# Reading a minibinder interface with FeoB, mutation by mutation

The target is the FeoB-type G domain of the Fe(2+) transporter FeoB from Escherichia coli.

Target sequence: KLTIGLIGNPNSGKTTLFNQLTGSRQRVGNWAGVTVERKEGQFSTTDHQVTLVDLPGTYSLTTISSQTSLDEQIACHYILSGDADLLINVVDASNLERNLYLTLQLLELGIPCIVALNMLDIAEKQNIRIEIDALSARLGCPVIPLVSTRGRGIEALKLAIDRYKAN

Starting minibinder: SDDEIFDAAIDVMRNSDEKYLRKHAKRFEKYKKNGMSSEELIRKISNHIKFYSKLEDVEDLRKIKKILQ

In silico complex, binder last:
């Protein structure tokens, strides 16, 4: 009923969030024409049955450089295909500027996006303070704080999904 | 005008044989309905065309490029 792409920089905690959302309802295959693993899973919100597609980790939407990894090419092609109704962009709060580079590219393309702001406990230990509402206002998309290793914020993320699609 | 440019680009996308162009046209039409300016929408369409043209060379992408120039 709803297809969501899960994207983020490598090591942003994307895999942990994927597992927390989908639990045991996962399926593994390969992306078409290549041997790169494709994971997808299922979860429900109050209003939707969701298929979550785990995209390869990527730093940017760049597809033409000889330096662009196959993983990044796959993610870029999927995002531009229009197959996802919405993207969840996992952003590492302890390395915000680097992670937001991808976020800004997604927003400039006009792709529906929710930011799952992860690793806030690590950011706090590093004296990094993030004003969530201000960031959300500047980006023009919802920003949902998570600590994915503890599962906190999952219900808020599900609510954000339903609210975003309602309008 | 920006409105005329947007309308011309959307017409190509909406009627395209390419499924992804039709999907993005619906998305951008909804954004326009919800108040997004044609100037901002033209920029978003241009960014889509720029990125996807690096992957494929199809006639509709070329048409949209000319409209947006």
């Amino acid at each position: 009923k709803l297809t969501i792409g899960l994207i983020g920089n490598p090591n942003s905690g994307k895999t942990t969030l994927f597992n927390q959302l989908t639990g045991s309802r996962q399926r593994v295959g390969n992306w078409a024409g290549v041997t790169v693993e494709r994971k997808e899973g299922q979860f429900s919100t109050t209003d939707h049955q969701v298929t979550l597609v785990d995209l390869p980790g990527t730093y940017s939407l760049t597809t033409i450089s000889s330096q662009t990894s196959l993983d990044e090419q796959i993610a870029c092609h999927y995002i531009l295909s229009g197959d996802a109704d919405l993207l969840i962009n996992v952003v590492d709060a302890s390395n915000l500027e680097r992670n937001l580079y991808l976020t800004l590219q997604l927003l400039e393309l006009g792709i529906p996006c929710i930011v799952a702001l992860n690793m806030l406990d690590i950011a706090e230990k590093q004296n990094i303070r993030i004003e969530i509402d201000a960031l959300s206002a500047r980006l023009g998309c919802p920003v949902i704080p998570l600590v994915s290793t503890r599962g906190r914020g999952i219900e808020a993320l599900k609510l954000a999904i339903d609210r975003y699609k309602a309008n | 005008s920006d409105d005329e440019i947007f309308d011309a680009a959307i017409d190509v996308m909406r009627n395209s044989d390419e499924k992804y162009l039709r999907k993005h046209a619906k998305r951008f039409e909804k954004y326009k309905k919800n108040g997004m300016s044609s100037e901002e929408l033209i920029r978003k369409i241009s960014n889509h065309i720029k990125f996807y043209s690096k992957l494929e060379d199809v006639e509709d992408l070329r048409k949209i490029k000319k409209i947006l120039q």

All structures and binding outcomes here are computed, and none has been measured.

## 1. F28Q

What happens when F28Q puts a polar amide in place of an aromatic ring on the binder's helix 2?

Result: The variant is predicted to bind worse, so the starting design remains the parent, the best design so far. F28 only grazes target L109, and the mutant cannot be placed reliably. With so little contact at stake, the ring may matter mainly for supporting the binder's own fold.

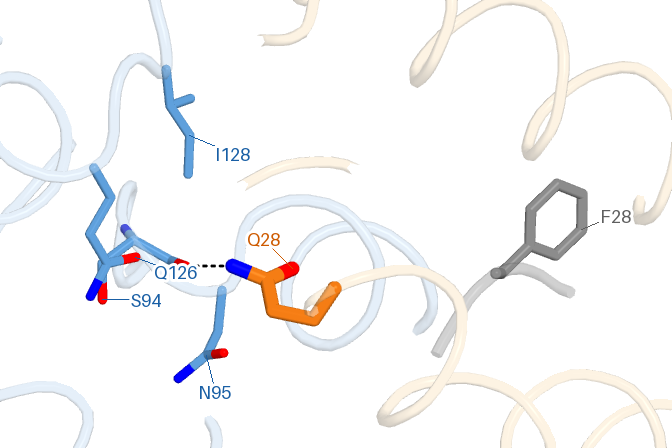
F28Q with the old binder laid onto the new pose, showing the old side chain in gray, the new in orange, and target S94, N95, Q126 and I128 in blue. Here and below, any dashes link polar atoms that lie close in one sampled model; the description keeps to bonds found in a majority of the models.

## 2. H48W

How does the larger ring of H48W fare on helix 3?

Result: The mutation is predicted to be neutral and is not kept. H48 rests against target L109 and hydrogen-bonds to its backbone. The tryptophan variant's pose is uncertain, so we cannot say what replaces those interactions.

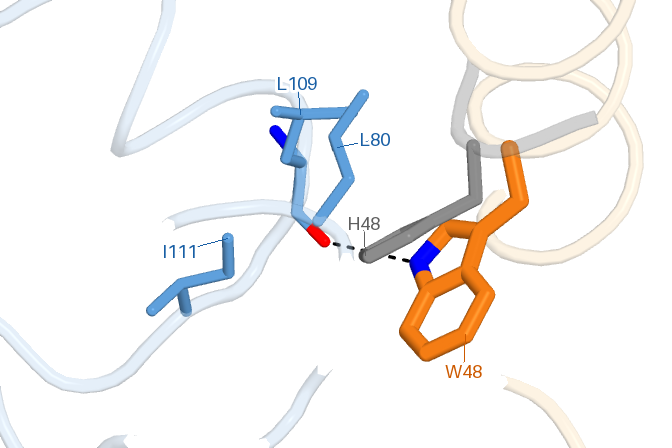
H48W beside target L80, L109 and I111.

## 3. H24E

Suppose H24E places an acid on helix 2. What follows?

Result: Predicted affinity decreases, and H24 stays. The histidine hydrogen-bonds to the backbone of target L80, while the mutant has no dependable pose. A plausible reading is that a negative charge sits poorly near backbone carbonyls, to which a carboxylate cannot donate a hydrogen bond.

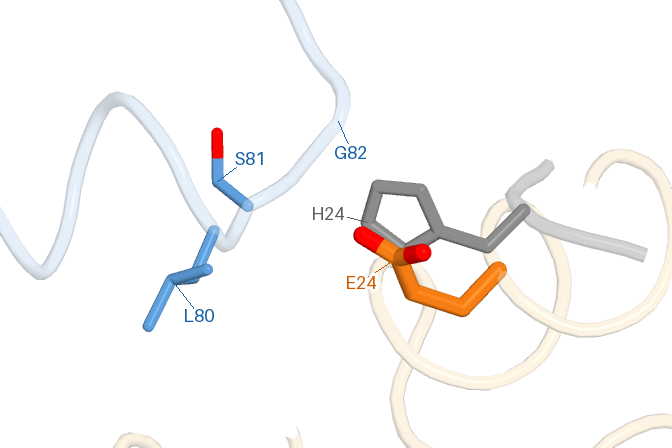
H24E beside target L80, S81 and G82.

## 4. F51L

Does it matter if F51L trades a ring on helix 3 for a branched aliphatic chain?

Result: This design is predicted to bind better and becomes the parent. Both side chains lie against target L61, L80 and L109, so the list of partners does not explain the gain. The smaller leucine may simply settle more comfortably among the target's leucines.

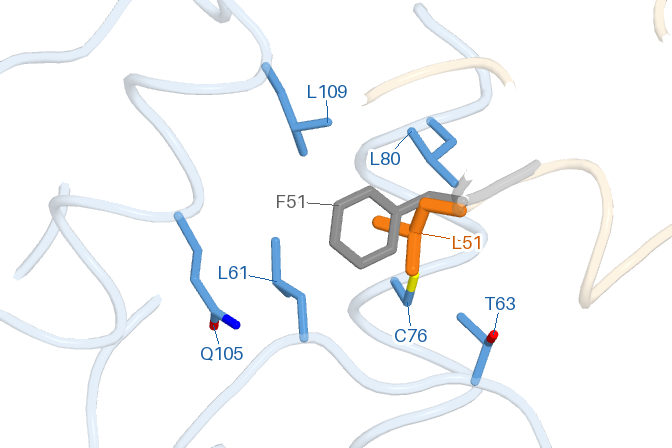
F51L among target L61, C76, L80 and L109.

## 5. K23E and L51F

What if K23E reverses a charge on helix 2 while L51F restores the phenylalanine?

Result: Predicted affinity decreases sharply, and both mutations are dropped. In the parent, K23 touches target G82 and L51 occupies the leucine patch; the mutant's placement is unresolved. Undoing trial 4 probably costs something, and glutamate may also be repelled by nearby target D83 and D85, but its effect is not isolated.

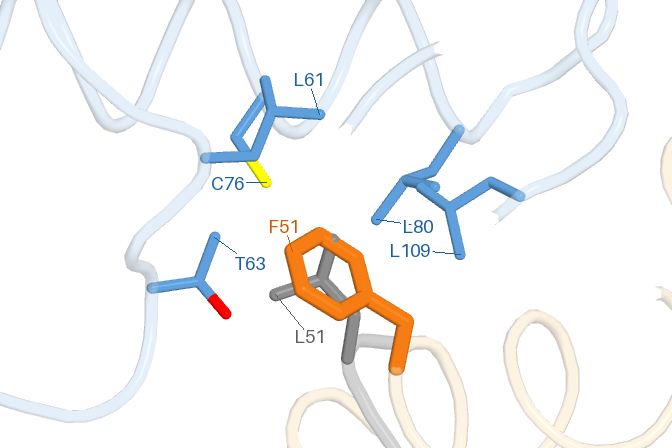
L51F among target L61, C76, L80 and L109.

## 6. R27F and Y52W

What comes of combining R27F on helix 2 with Y52W on helix 3?

Result: The pair is predicted to be neutral, leaving the parent in place. F27 keeps arginine's contact with target P112 and adds target D85. W52 lies against target L80, as tyrosine does, and also bonds to its backbone. Meanwhile, binder H24 and Y31 lose their hydrogen bonds to the target backbone, so gains and losses may cancel.

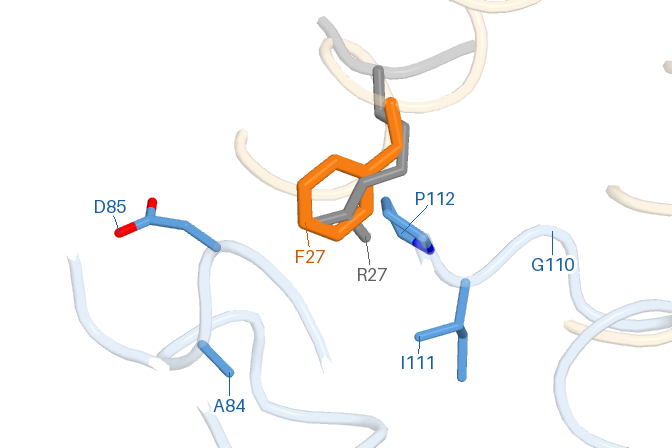
R27F near target A84, D85 and P112.

## 7. K23H

How does the design respond when K23H replaces lysine with a shorter, mostly uncharged side chain?

Result: It is predicted to bind worse, and the parent stands. H23 keeps the contact with target G82 and adds a hydrogen bond to its backbone, while binder K30 loses its bond to target N167. Lysine's positive charge near the target's aspartates may be worth more than the added bond.

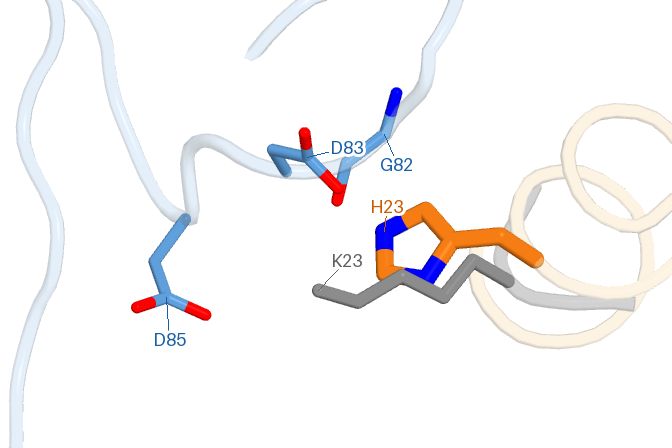
K23H beside target G82, D83 and D85.

## 8. H24I

What would you expect from H24I, which makes this position nonpolar?

Result: Predicted affinity is essentially unchanged, and H24 is retained. Isoleucine gives up the hydrogen bond to target L80 and finds no lasting partner, while binder Y20 shifts from target S81 to L80. The bond therefore looks dispensable, which suggests that charge is the difficulty in trial 3.

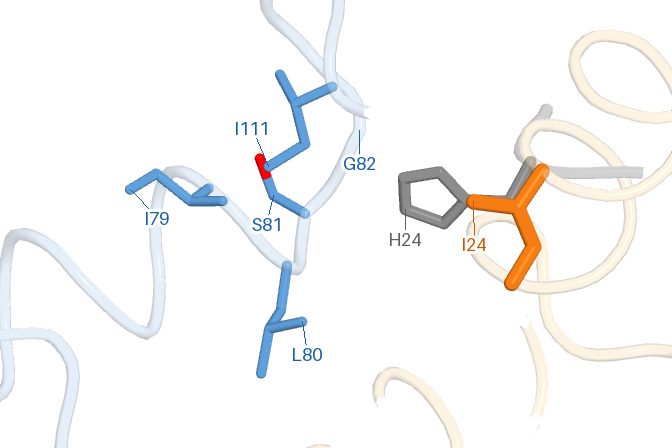
H24I near target I79, L80, S81 and G82.

## 9. Y31F

What does removing a hydroxyl from helix 2 with Y31F do?

Result: The mutation is predicted to be deleterious and is set aside. Either ring lies against target G110, but only tyrosine hydrogen-bonds to its backbone. Glycine leaves the main chain accessible, and a polar tip that reaches it is the likely advantage.

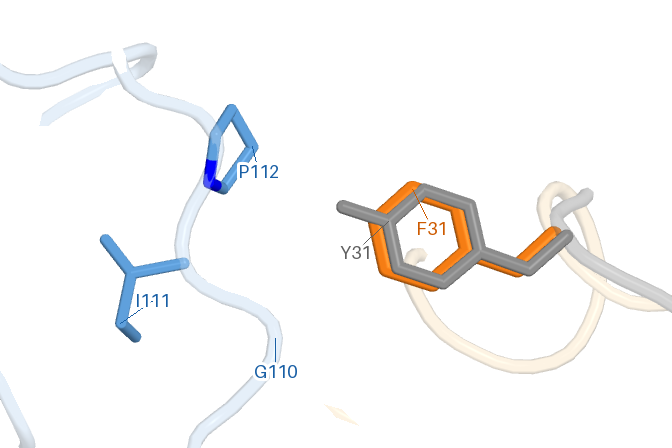
Y31F beside target G110, I111 and P112.

## 10. K30S

Does shortening a helix 2 lysine with K30S change anything?

Result: The variant is predicted to bind about as well as the parent, which stays. Serine loses the hydrogen bond to the backbone of target N167 and makes no persistent contact itself. That residue ends the target chain shown, where mobility may make a bond worth little.

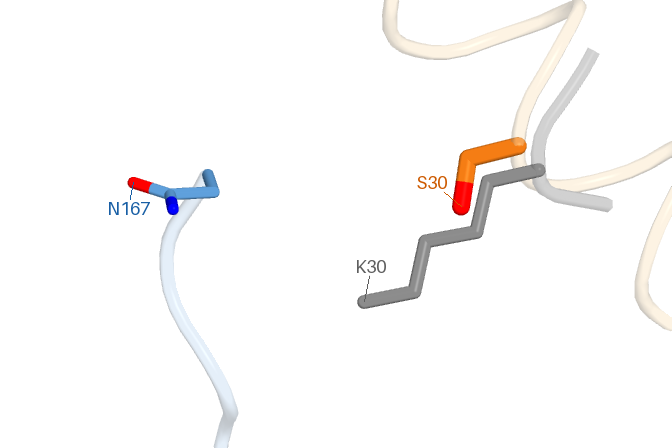
K30S with target N167.

## 11. K23H and Y52M

What happens when K23H is paired with Y52M?

Result: Predicted affinity increases slightly, and both mutations enter the parent. Binder position 23 still touches target G82, and position 52 still touches target L80. Along helix 3, H48, K54 and L55 gain contacts with target I111, T63 and Q73, respectively. Since K23H alone is unfavorable in the same parent, methionine probably supplies the benefit, perhaps because its flexibility lets the helix settle.

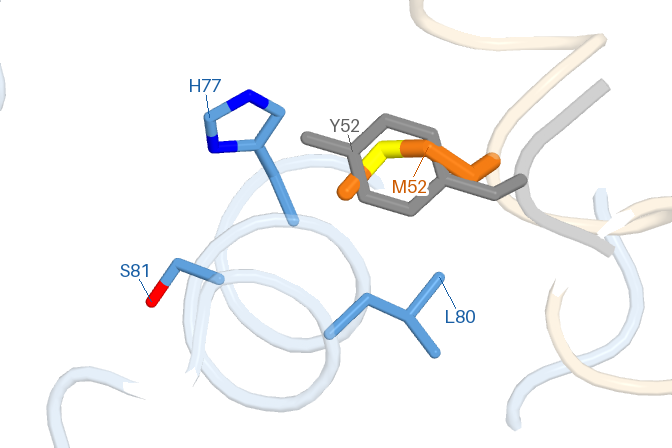
Y52M beside target H77, L80 and S81.

## 12. F28V

How does F28V fare, keeping this position hydrophobic while making it smaller?

Result: The design is predicted to bind far worse, so F28 remains. Its glancing contact with target L109 hardly explains this, and no trustworthy pose emerges for valine. Taken with F28Q, the outcome suggests that the binder needs the ring's bulk to hold its helices in position.

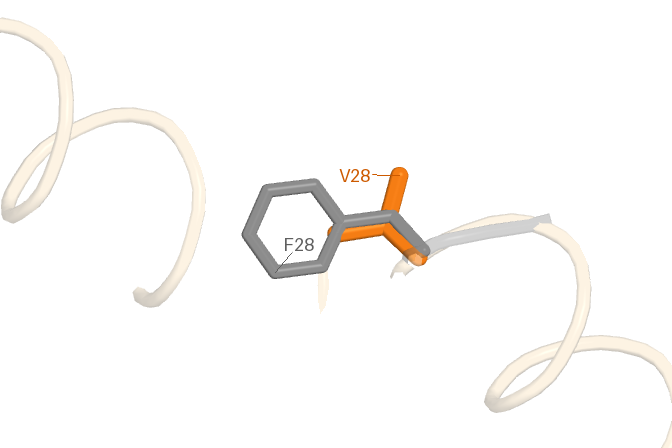
F28V with the old binder laid onto the new pose.

## 13. H23Y

What if H23Y extends the ring at position 23?

Result: Predicted affinity decreases, and the mutation is discarded. Tyrosine keeps the contact with target G82 and hydrogen-bonds to the backbone of target A84. However, binder K44 loses its packing against target L109 and G110, and binder N47 loses its bond to target E108. Accommodating the ring may disturb helix 3.

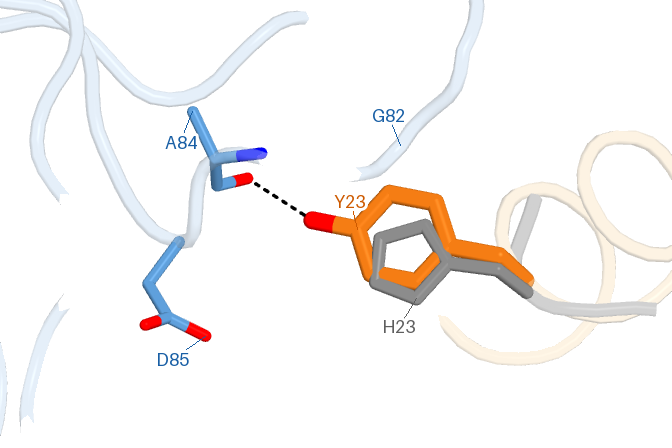
H23Y beside target G82, A84 and D85.

## 14. K44Q

What is the effect of K44Q, which swaps an amine for an amide on helix 3?

Result: This mutation is predicted to be deleterious, and lysine stays. Glutamine preserves the packing against target L109 and G110 but loses the hydrogen bond to the backbone of target L107. Lysine's charge may suit the carbonyls at this target helix's end, and glutamine apparently offers too little in exchange.

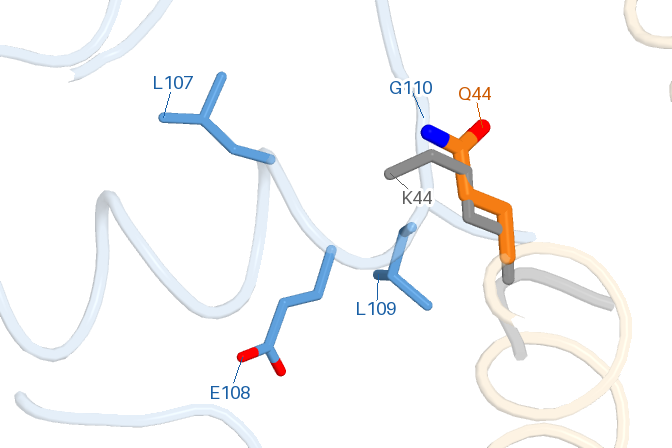
K44Q beside target L107, E108, L109 and G110.

## 15. H23T and Y31H

Where do the smaller helix 2 side chains of H23T and Y31H lead?

Result: The variant is predicted to bind slightly worse and is not carried forward. T23 still touches target G82. H31 keeps a hydrogen bond to the backbone of target G110 but lacks tyrosine's packing there. That loss could contribute, although the two mutations cannot be separated.

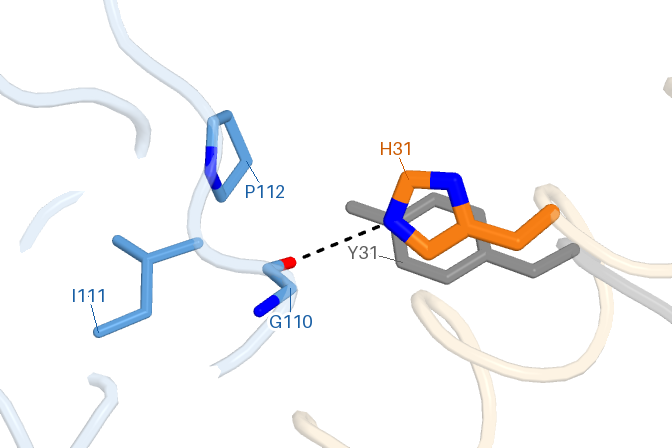
Y31H beside target G110, I111 and P112.

## 16. H23K and H48V

What follows when H23K brings back lysine and H48V puts a small hydrophobe on helix 3?

Result: Predicted affinity increases greatly, making this the parent. K23 keeps the contact with target G82 and adds a salt bridge to target D83. H48 touches target L80, L109 and I111 and bonds to the L109 backbone, whereas V48 only rests against L109. Binder H24 and L51 now reach target L80.

Trial 7 suggests that lysine contributes. Valine may also help by sparing a polar ring from burial among leucines, but it is not tested alone.

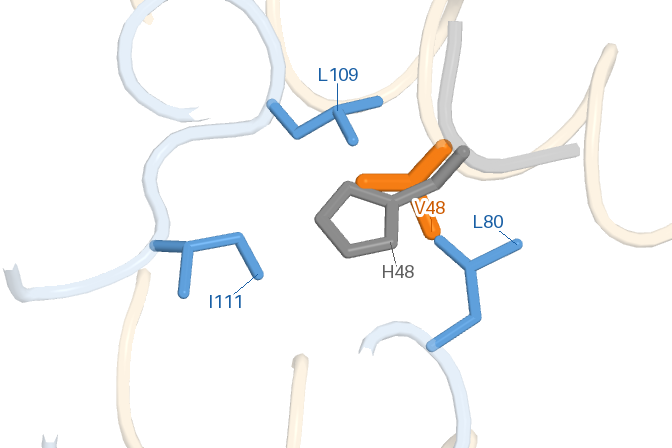
H48V beside target L80, L109 and I111.

## 17. R27W

How does exchanging arginine for an indole with R27W turn out?

Result: The mutation is predicted to be beneficial and joins the parent. Tryptophan gives up the hydrogen bond to the backbone of target G110 and keeps the contact with target P112. Binder K23 moves its salt bridge from target D83 to D85. Broad aromatic faces pair well with proline rings, which may explain the gain.

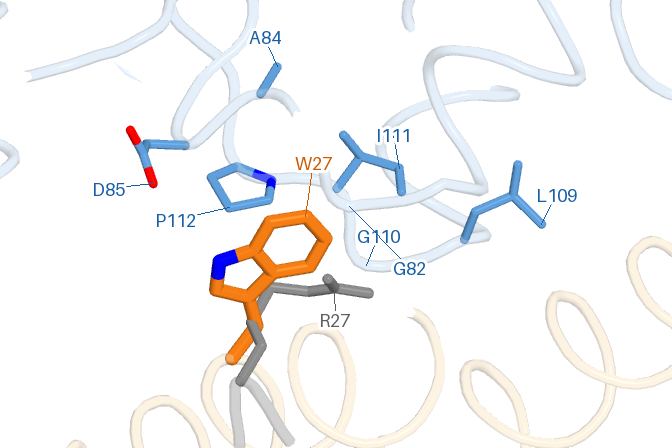
R27W near target D85, G110, I111 and P112.

## 18. M52W

And what does an indole do on helix 3, with M52W?

Result: The design is predicted to bind worse, so M52 stays. Methionine touches only target L80, while tryptophan also reaches target H77 and S81 and bonds to the L80 backbone. These added contacts do not explain the decline; fitting a rigid, bulky ring here may carry a cost.

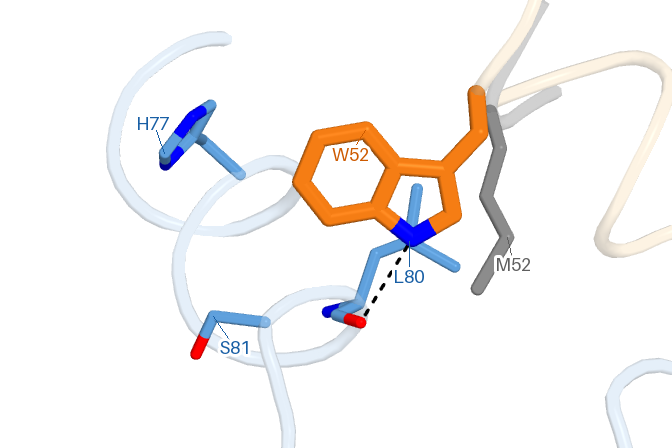
M52W beside target H77, L80 and S81.

## 19. W27R and K44Y

What happens if W27R restores arginine while K44Y introduces a tyrosine?

Result: Together they are predicted to be neutral, and the parent is retained. R27 touches target I111 as well as P112 and bonds to the backbone of target A84. Y44 loses lysine's bond to target L107 but lies along target E108, L109 and G110. Because W27R alone would undo trial 17, tyrosine's packing probably compensates.

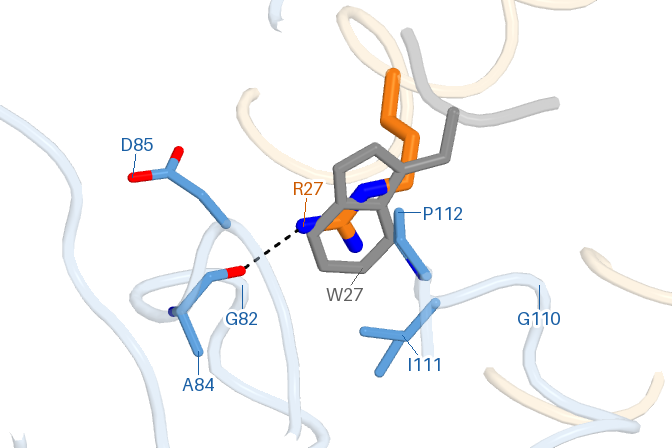
W27R near target A84, I111 and P112.

## The resulting design

The best design overall comes from trial 17. It carries R27W, H48V, F51L and Y52M and is predicted to bind far better than the start.

Final sequence: SDDEIFDAAIDVMRNSDEKYLRKHAKWFEKYKKNGMSSEELIRKISNVIKLMSKLEDVEDLRKIKKILQ

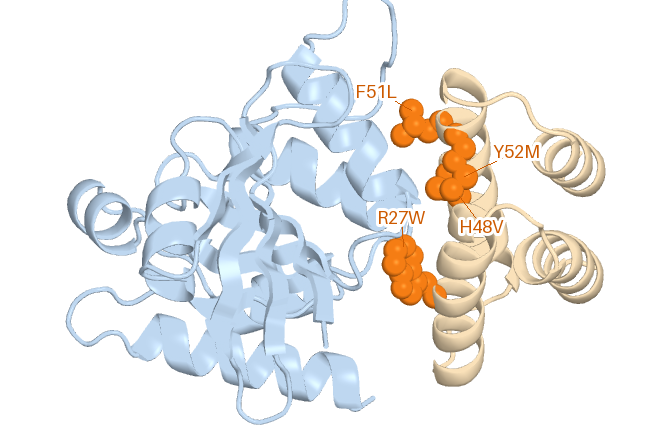
The final complex, with the target in pale blue, the binder in pale orange, and side chains that differ from the start as orange spheres.

## What FeoB wants from a binder

On helix 3, the predictions favor aliphatic side chains of modest size against the target's hydrophobic patch. V48 meets target L109, L51 meets target C76, L80 and L109, and M52 meets target L80, with L55 alongside on target I64 and H77. The evidence is most direct for L51, since V48 and M52 arrive with other mutations.

On helix 2, they favor lysine at 23 near target D83 and D85, tryptophan at 27 against target P112, and tyrosine at 31 to both cover and hydrogen-bond to target G110. Back on helix 3, position 44 can use lysine to reach the target backbone, or apparently tyrosine to pack along it. The hydrogen bonds from binder H24 and K30 seem less important.

The predictions argue against acid at binder position 24 and probably 23, histidine or tyrosine at 23, phenylalanine at 31 or 51, glutamine at 44, and tryptophan in place of M52. They also favor keeping the bulk of binder F28, even though it scarcely meets the target.